Designing a minibinder for a Flavobacteriales nuclear transport factor 2 family protein

Target sequence: MKKLFILFFLTAFIACQSPAPDAVSEENQAKFEQQIESFRTFAKGFNAEDMDLTMSVVSESVQWSPPYYNGGELLNYEDFQSAVQGYFDNFDNIFFSEGEGPNMNPDADPNANSAYWSGSLYSSATPSSEPNGLRVYGVWKWKHTETGAEGGNKWYGLINFGDDGKITGFSDWMDVNGMSVQIENFVNNN

Starting binder sequence: SLPPGLAPFAVTLMFLRAIAKSKSERGKMSEEDEEEFEELLEELKEAETDEERREILQEMQEVVNR

Backbone model:
Amino acid sequence: MKKLFILFFLTAFIACQSPAPDAVSEENQAKFEQQIESFRTFAKGFNAEDMDLTMSVVSESVQWSPPYYNGGELLNYEDFQSAVQGYFDNFDNIFFSEGEGPNMNPDADPNANSAYWSGSLYSSATPSSEPNGLRVYGVWKWKHTETGAEGGNKWYGLINFGDDGKITGFSDWMDVNGMSVQIENFVNNN
Amino acid sequence: SLPPGLAPFAVTLMFLRAIAKSKSERGKMSEEDEEEFEELLEELKEAETDEERREILQEMQEVVNR
């Protein structure tokens, strides 16, 4: 009776514990890494000014929310491609420097890269380790073709992917006027 | 090259011109709207104040979004 009673209490205690958060599965880790590689391919396309490489990871169904406020209008694949061409026509040496700011992982080593995030809370969701969208942080560095001004912008991208691993949603934030101020300051000092 | 007064607006203008080009190539801008956009671009280059430039850029965005 004592041994059976002890076993019953241990079983009941285990059953009453709050569920531990799920560990990141191998499948979710692989999806996250694939999403990072899709963005890195996109960034390599920018660095090379290679439209085919850049757009190789972008779905023809993409919806783009641009970094300038346009009344909340979502732009399509052709608009996105035309904007990419605009960047290539006006800037050289375009480079994505991964990460910016303090180390946001309290257990990370001093050299941890905080550029890529997924599996976070959404305003309408529970915590999840599923890669439901990629958050990208870094600095785009550039040289303005016409003036030679060199500069950079802190940048944030919220990126969604389809089942084929291509970008279906692209919403980015940066100080667009800050780019122009850097160009203006260069012109004014030369 | 751009007039010096347009330097603060260079990137916004780049986006608007890129989207106008995309829509024109797809036949999604009327000839009237294409002419209006180009007239606004010339007005932008001649504007003397940043307030005028911001107003013109807003009008250009409205034309593109039709």
């Amino acid at each position: 009776m004592k041994k059976l009673f002890i076993l019953f209490f241990l079983t009941a205690f285990i059953a009453c514990q709050s569920p531990a958060p799920d560990a990141v599965s191998e499948e979710n880790q692989a999806k996250f890494e694939q999403q990072i590689e899709s963005f890195r391919t996109f960034a390599k396309g920018f660095n090379a000014e290679d439209m085919d490489l850049t757009m190789s990871v972008v779905s023809e169904s993409v919806q783009w929310s641009p970094p300038y406020y346009n009344g909340g209008e979502l732009l399509n694949y052709e608009d996105f491609q035309s904007a990419v061409q605009g960047y290539f026509d006006n800037f050289d040496n375009i480079f994505f420097s991964e990460g910016e700011g303090p180390n946001m992982n309290p257990d990370a080593d001093p050299n941890a890269n905080s550029a890529y995030w997924s599996g976070s809370l959404y305003s309408s969701a529970t915590p999840s380790s599923e890669p439901n969208g990629l958050r990208v942080y870094g600095v785009w560095k550039w040289k303005h073709t016409e003036t030679g001004a060199e500069g950079g912008n802190k940048w944030y991208g919220l990126i969604n992917f389809g089942d084929d691993g291509k970008i279906t949603g692209f919403s980015d934030w940066m100080d667009v006027n800050g780019m122009s101020v850097q160009i203006e300051n260069f012109v004014n000092n030369n | 090259s751009l007039p010096p007064g347009l330097a603060p607006f260079a990137v916004t203008l780049m986006f608007l011109r890129a989207i106008a080009k995309s829509k024109s190539e797809r036949g999604k801008m009327s000839e009237e709207d294409e002419e209006e956009f180009e007239e606004l671009l010339e007005e932008l280059k001649e504007a003397e104040t940043d307030e005028e430039r911001r107003e013109i850029l807003q009008e250009m965005q409205e034309v593109v979004n039709r």

All structures and binding changes described here are computed predictions, not measurements.

1. Problem: In the binder's first helix, Ala7 rests against target Glu184, Ala18 contacts target Ser82 and forms a backbone hydrogen bond with it, and Lys21 grazes that serine. What is the expected binding outcome of Ala7Ser, Ala18Phe and Lys21Phe together? Solution: Probably diminished binding, so the starting design remains the running best. Ser7 hydrogen-bonds to target Glu146, Phe18 meets target Trp64 and Leu75, and Phe21 finds no lasting partner. The binder shifts, gaining some contacts but losing backbone hydrogen bonds to target Glu146 and Ser180. A bulky ring at position 18 may force the move, though this round cannot separate the substitutions.

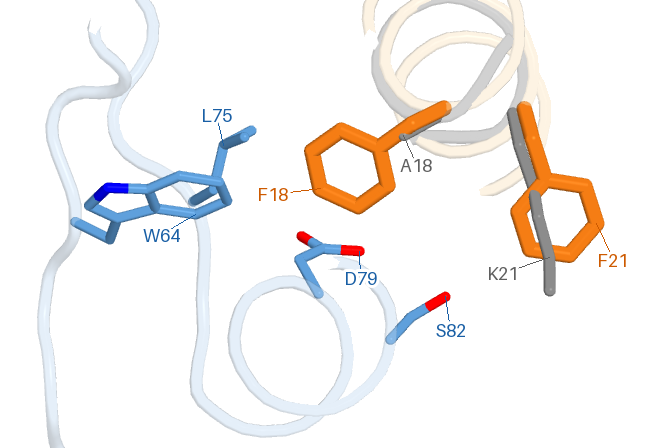
Ala18Phe and Lys21Phe near target Trp64, Leu75, Asp79 and Ser82, with the old binder laid onto the new pose, old side chains gray, new ones orange and target residues blue. The close-ups each come from a single predicted structure, whose polar contacts are dashed; only those that persist from model to model count as bonds in the text.

2. Problem: Binder Pro8, in the first helix, touches target Glu184 and makes a backbone hydrogen bond to target Ser180, while Val63 in the third helix has no lasting target contact. Do Pro8Arg and Val63Ala improve binding, or are they a liability? Solution: They greatly improve predicted binding, and both enter the running best. Arg8 keeps the proline's contacts and adds a salt bridge to Glu184, and binder Met14 now reaches target Phe91. Ala63 stays out of contact, so the charge pair is the likelier cause, although the two changes come together.

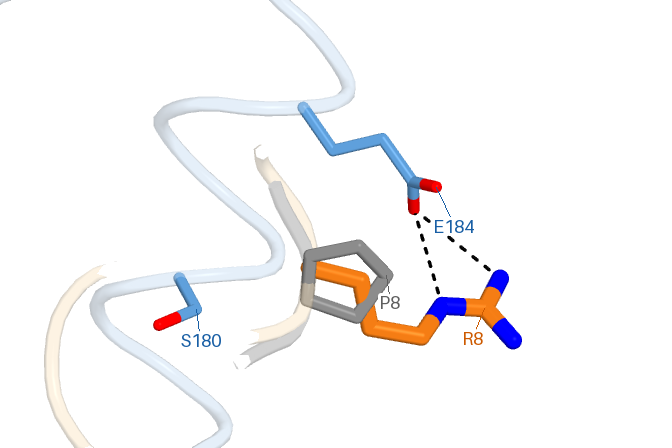
Pro8Arg beside target Ser180 and Glu184.

3. Problem: Binder Thr12, one helical turn further along, only brushes target Val176 and Asn177. Does Thr12Leu give better affinity than the running best has? Solution: Yes, better affinity is predicted, and Leu12 is carried forward. It settles against target Tyr68, probably because its longer, nonpolar side chain can reach an aromatic surface that threonine cannot.

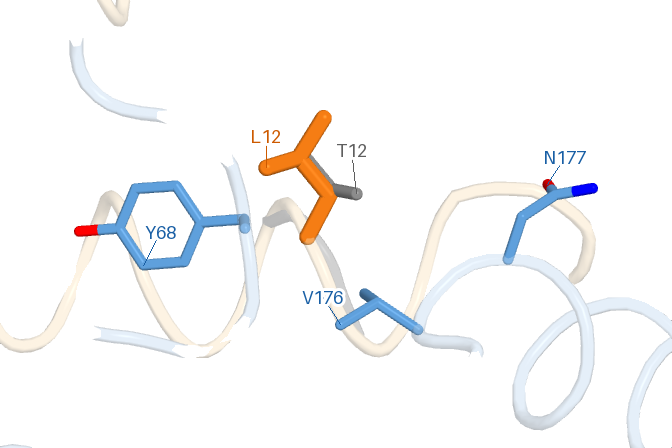
Thr12Leu with target Tyr68, Val176 and Asn177.

4. Problem: Binder Ile19, in the first helix, lies against target Leu75 and Asp79. Is Ile19Asn expected to increase affinity? Solution: No; a decrease is expected, and Ile19 stays. Asn19 only skims target Tyr68, Leu75 and Asp79. A polar amide is likely a poor replacement for the hydrocarbon that covers Leu75.

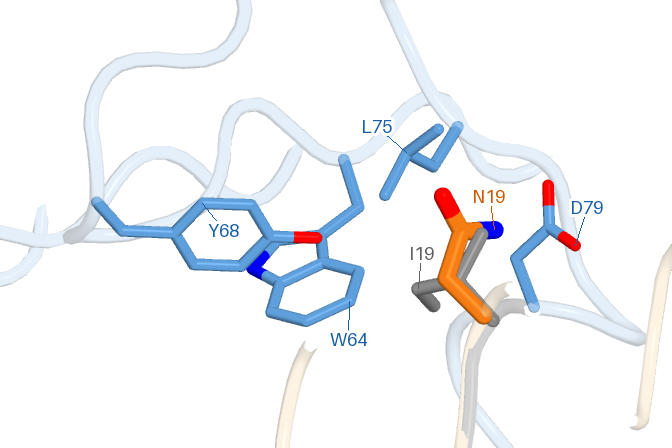
Ile19Asn among target Trp64, Tyr68, Leu75 and Asp79.

5. Problem: Binder Ser24 belongs to the first helix but has no lasting contact with the target. Could you tell me whether Ser24Ala improves affinity? Solution: No, predicted affinity is about steady, and the running best keeps Ser24. Alanine makes no contact either, so the lost hydroxyl presumably matters little to the interface.

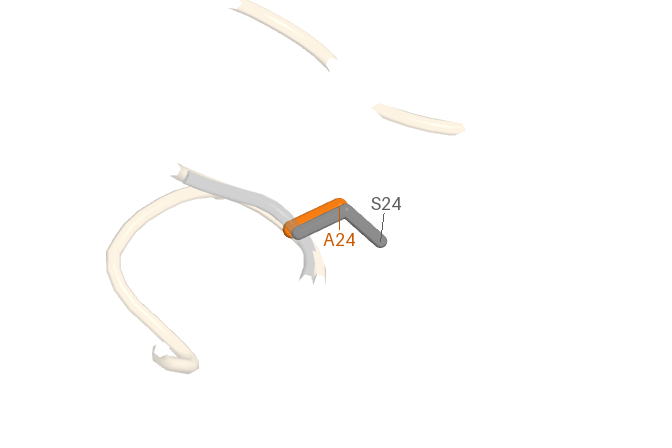
Ser24Ala, with no target residue close enough to be drawn.

6. Problem: In the binder's opening loop, Leu2 makes a backbone hydrogen bond to target Glu146. Neither Pro3 beside it nor Glu59 in the third helix engages the target. What is the expected outcome of Leu2Ile, Pro3Ser and Glu59Lys? Solution: Probably improved binding, and all three join the running best. Ile2 keeps the hydrogen bond and also nestles against Glu146, Ser3 grazes target Val187, and Lys59 has no partner. Binder Pro4 gains contact with target Asn188, while Arg8 loses its backbone bond to target Ser180. The loop may now fit more closely, but no single substitution can take the credit.

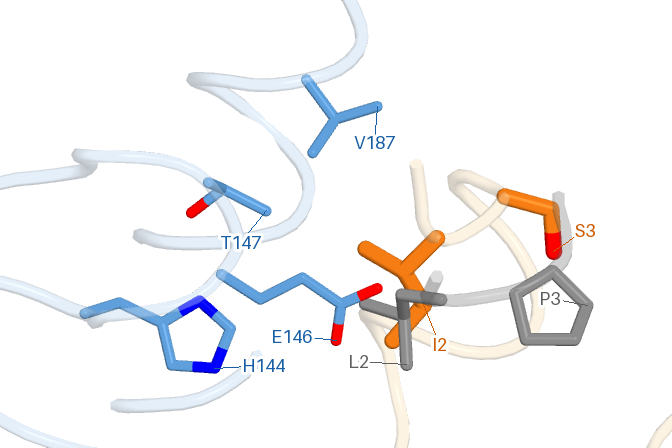
Leu2Ile and Pro3Ser near target His144, Glu146, Thr147 and Val187.

7. Problem: Binder Arg8 lies against target Val181 and forms a salt bridge with target Glu184, Ala10 makes a backbone hydrogen bond to target Ser180, and Gln61 in the third helix hydrogen-bonds to the backbone of target Tyr69. Are Arg8Tyr, Ala10Leu and Gln61Thr an improvement or a liability? Solution: They are a large predicted liability and are discarded. The binder can no longer be placed reliably, so new contacts cannot be read. Losing the charge, crowding Ser180 with leucine and shortening the glutamine could each contribute.

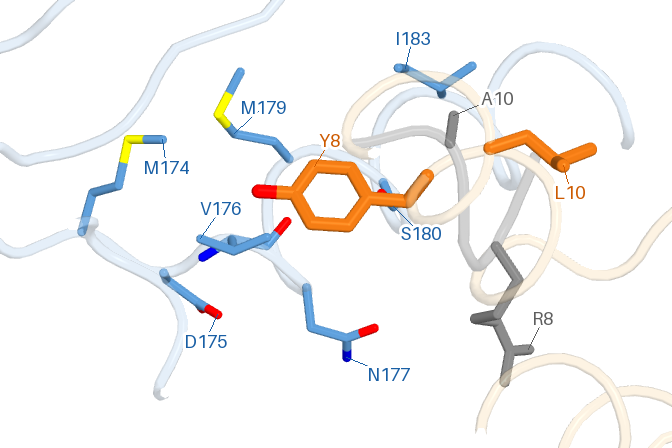
Arg8Tyr and Ala10Leu, with the variant laid onto the earlier design's pose, near target Val176, Asn177, Met179, Ser180 and Ile183.

8. Problem: Binder Ile19 still sits against target Leu75 and Asp79. Does Ile19Thr give better affinity than the running best has? Solution: No, much poorer affinity is predicted, and Ile19 stays. Thr19 merely brushes target Tyr68, and binder Leu12 loses its hold on that ring. Threonine is branched like isoleucine but shorter and more polar, so this result and the asparagine one both suggest a need for nonpolar bulk.

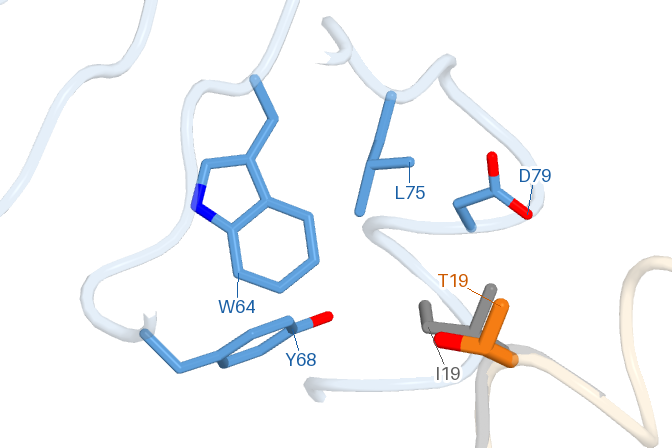
Ile19Thr among target Trp64, Tyr68, Leu75 and Asp79.

9. Problem: Binder Ile2 contacts and hydrogen-bonds to target Glu146, Pro4 at the start of the first helix touches target Val187 and Asn188, and Arg8 engages target Val181 and Glu184. Are Ile2Leu, Pro4Lys and Arg8Pro expected to increase affinity? Solution: No; a decrease is expected, and none is kept. Leu2 preserves the isoleucine's contacts, but Lys4 retains only Val187, and Pro8 touches Glu184 without a salt bridge. Binder Ala7 also parts from target Ile183. The cost probably comes from the looser fit along this target helix.

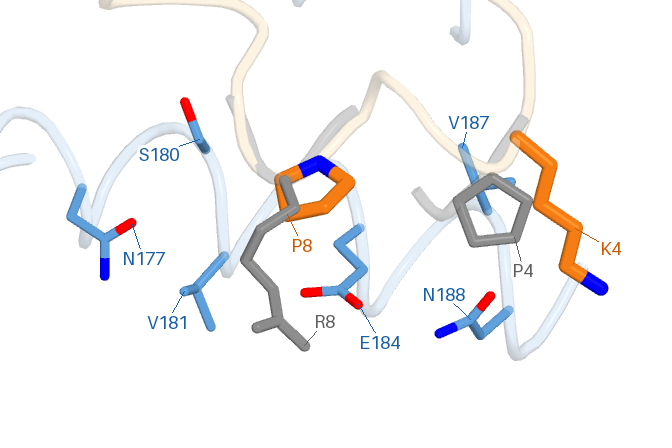
Arg8Pro and Pro4Lys beside target Ser180, Val181, Glu184, Val187 and Asn188.

10. Problem: Binder Leu12 rests on target Tyr68. Could you tell me whether Leu12Ser improves affinity? Solution: No, predicted affinity drops, and Leu12 stays. Ser12 only grazes target Val176, Asn177 and Ser180. Binder Ile2 also loses its hydrogen bond to target Glu146, Ile19 its contact with target Leu75, and Lys23 its salt bridge to target Glu73. Like threonine, serine seems too short and polar to use Tyr68.

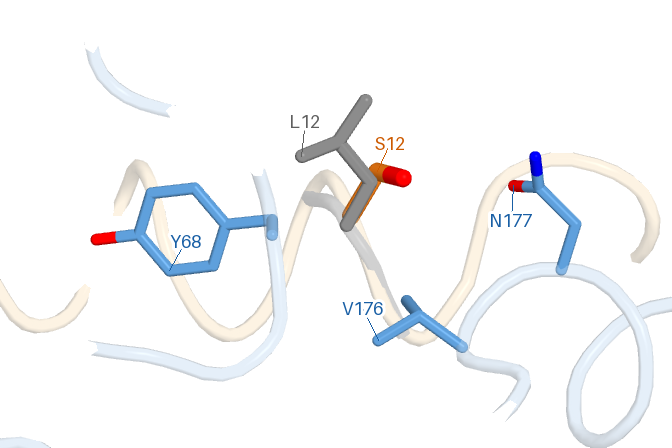
Leu12Ser with target Tyr68, Val176 and Asn177.

11. Problem: Binder Ser3 brushes target Val187, Arg8 engages target Val181 and Glu184, and Ala63 has no target partner. What is the expected outcome of Ser3Pro, Arg8Pro and Ala63Val, which restore the starting residues? Solution: Probably greatly diminished binding, so the running best stands. Pro3 and Val63 make no lasting contact, and Pro8 touches Glu184 but cannot pair with its charge. Binder Pro4 leaves target Val187 and Asn188, and Ala7 leaves target Ile183. The front of the helix appears to loosen, though the blame cannot be divided.

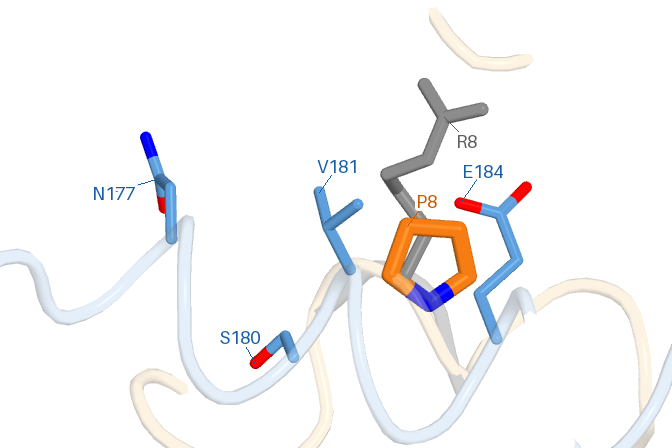
Arg8Pro near target Asn177, Ser180, Val181 and Glu184.

12. Problem: Binder Arg8 contacts target Val181 and pairs with target Glu184. Does Arg8Tyr alone improve binding, or is it a liability? Solution: It is a predicted liability, and Arg8 stays. Tyr8 touches both residues and makes a backbone hydrogen bond to target Ser180, while binder Ala10 loses its own. Bulk apparently cannot replace the salt bridge. The drop is smaller than in round 7, suggesting that Ala10Leu, Gln61Thr or both add harm there.

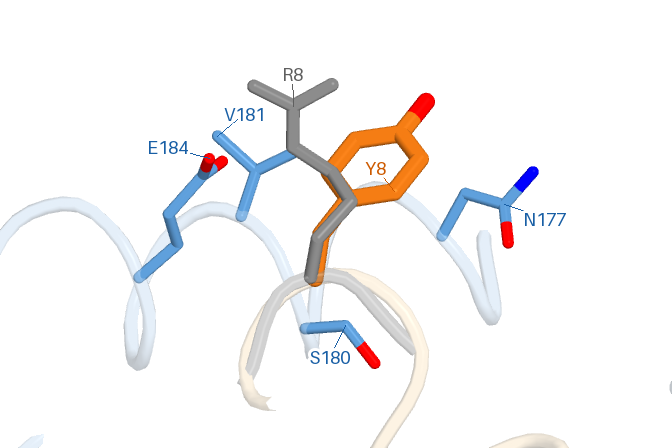
Arg8Tyr near target Asn177, Ser180, Val181 and Glu184.

13. Problem: The positive side chain of binder Arg8 meets target Val181 and Glu184. Does Arg8Glu give better affinity than the running best has? Solution: No, poorer affinity is predicted, so Arg8 remains. Glu8 still touches Glu184 but puts like charges close together, and binder Phe15 loses contact with target Val176. Proline, tyrosine and glutamate all lack the salt bridge, which points to positive charge as the useful feature.

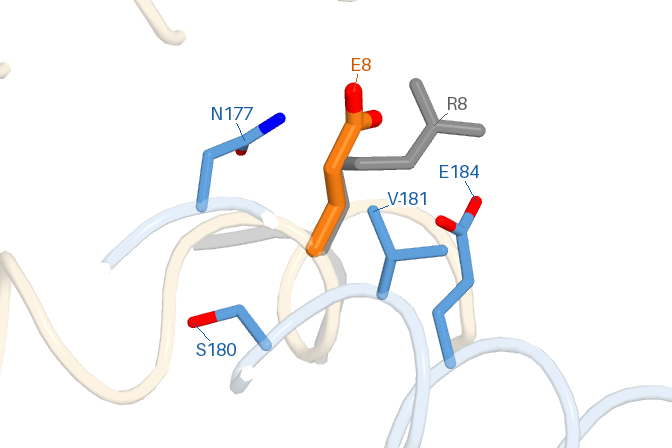
Arg8Glu near target Asn177, Ser180, Val181 and Glu184.

14. Problem: Midway along the first helix, binder Met14 touches target Gly86, Tyr87, Asn90 and Phe91, while Phe15 sits among target Trp64, Pro67, Tyr68, Ala83, Tyr87, Met174 and Val176. Are Met14Tyr and Phe15Met expected to increase affinity? Solution: No; a decrease is expected, and neither is kept. Tyr14 retains Asn90 and Phe91 and hydrogen-bonds to target His144, while Met15 retains only Pro67 and Tyr68. Binder Leu16 gains contact with Tyr68. Methionine probably fills this largely nonpolar pocket less well than a ring, though Tyr14 may share the cost.

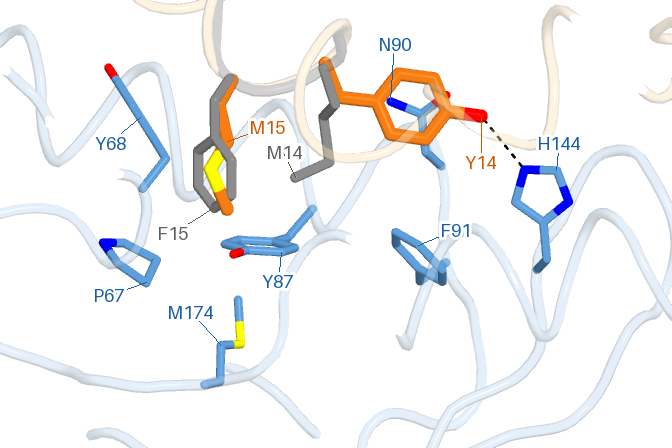
Phe15Met and Met14Tyr among target Pro67, Tyr68, Tyr87, Asn90, Phe91, His144 and Met174.

15. Problem: Binder Ala10 makes a backbone hydrogen bond to target Ser180, Ser22 hydrogen-bonds to target Asp79 and to the backbone of target Glu78 and Asp79, and Lys23 forms a salt bridge with target Glu73. Could you tell me whether Ala10Gly, Ser22Ala and Lys23Leu improve affinity? Solution: No, predicted affinity drops sharply, and the running best is unchanged. No dependable bound arrangement emerges. Removing the hydroxyl and the charge may release this end of the helix, and glycine may destabilize the helix itself, but the effects cannot be separated.

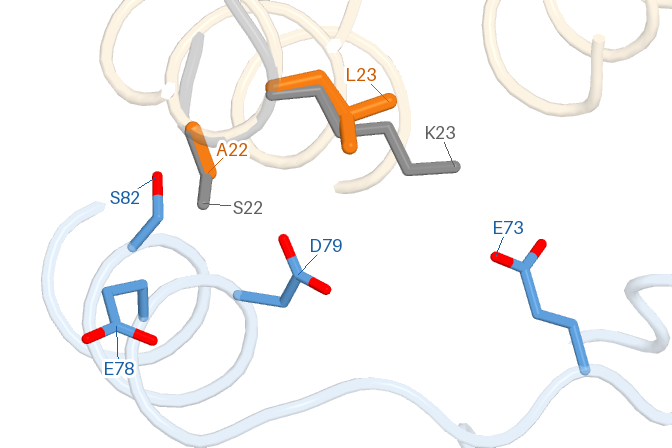
Ser22Ala and Lys23Leu, with the variant laid onto the earlier design's pose, near target Glu73, Glu78, Asp79 and Ser82.

The best design overall comes from round 6 and carries Leu2Ile, Pro3Ser, Pro8Arg, Thr12Leu, Glu59Lys and Val63Ala. Its interface is modelled with confidence, and its predicted binding is far better than the starting design's.

Final binder sequence: SISPGLARFAVLLMFLRAIAKSKSERGKMSEEDEEEFEELLEELKEAETDEERREILQKMQEAVNR

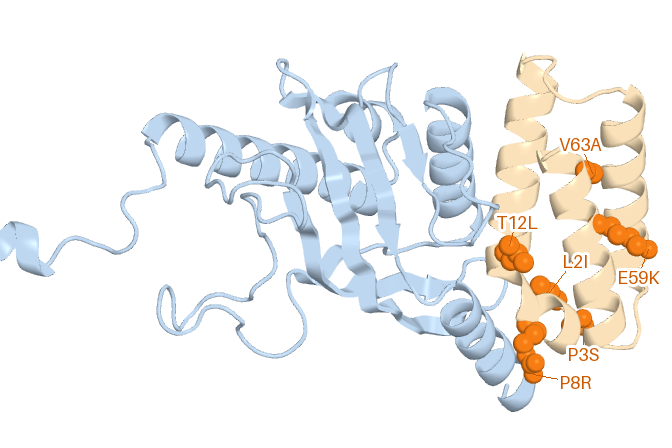
The whole final complex, with the target pale blue, the binder pale orange and the side chains that differ from the start as orange spheres.

For this target, the predictions favor a helix with a nonpolar middle and polar anchors at either end. Single substitutions support binder Arg8 opposite target Glu184, Leu12 against target Tyr68, and Ile19 against target Leu75. Grouped substitutions and modelled contacts suggest keeping binder Phe15 in the pocket lined by target Trp64 and Tyr87, Met14 beside it, small residues at 10 and 18, and Ser22 and Lys23 facing target Asp79 and Glu73. Binder Ile2, Pro4, Val11, Arg26 and Gln61 extend the interface. The predictions argue against losing or reversing the charge at 8, placing small polar residues at 12 or 19, and removing several polar anchors at once.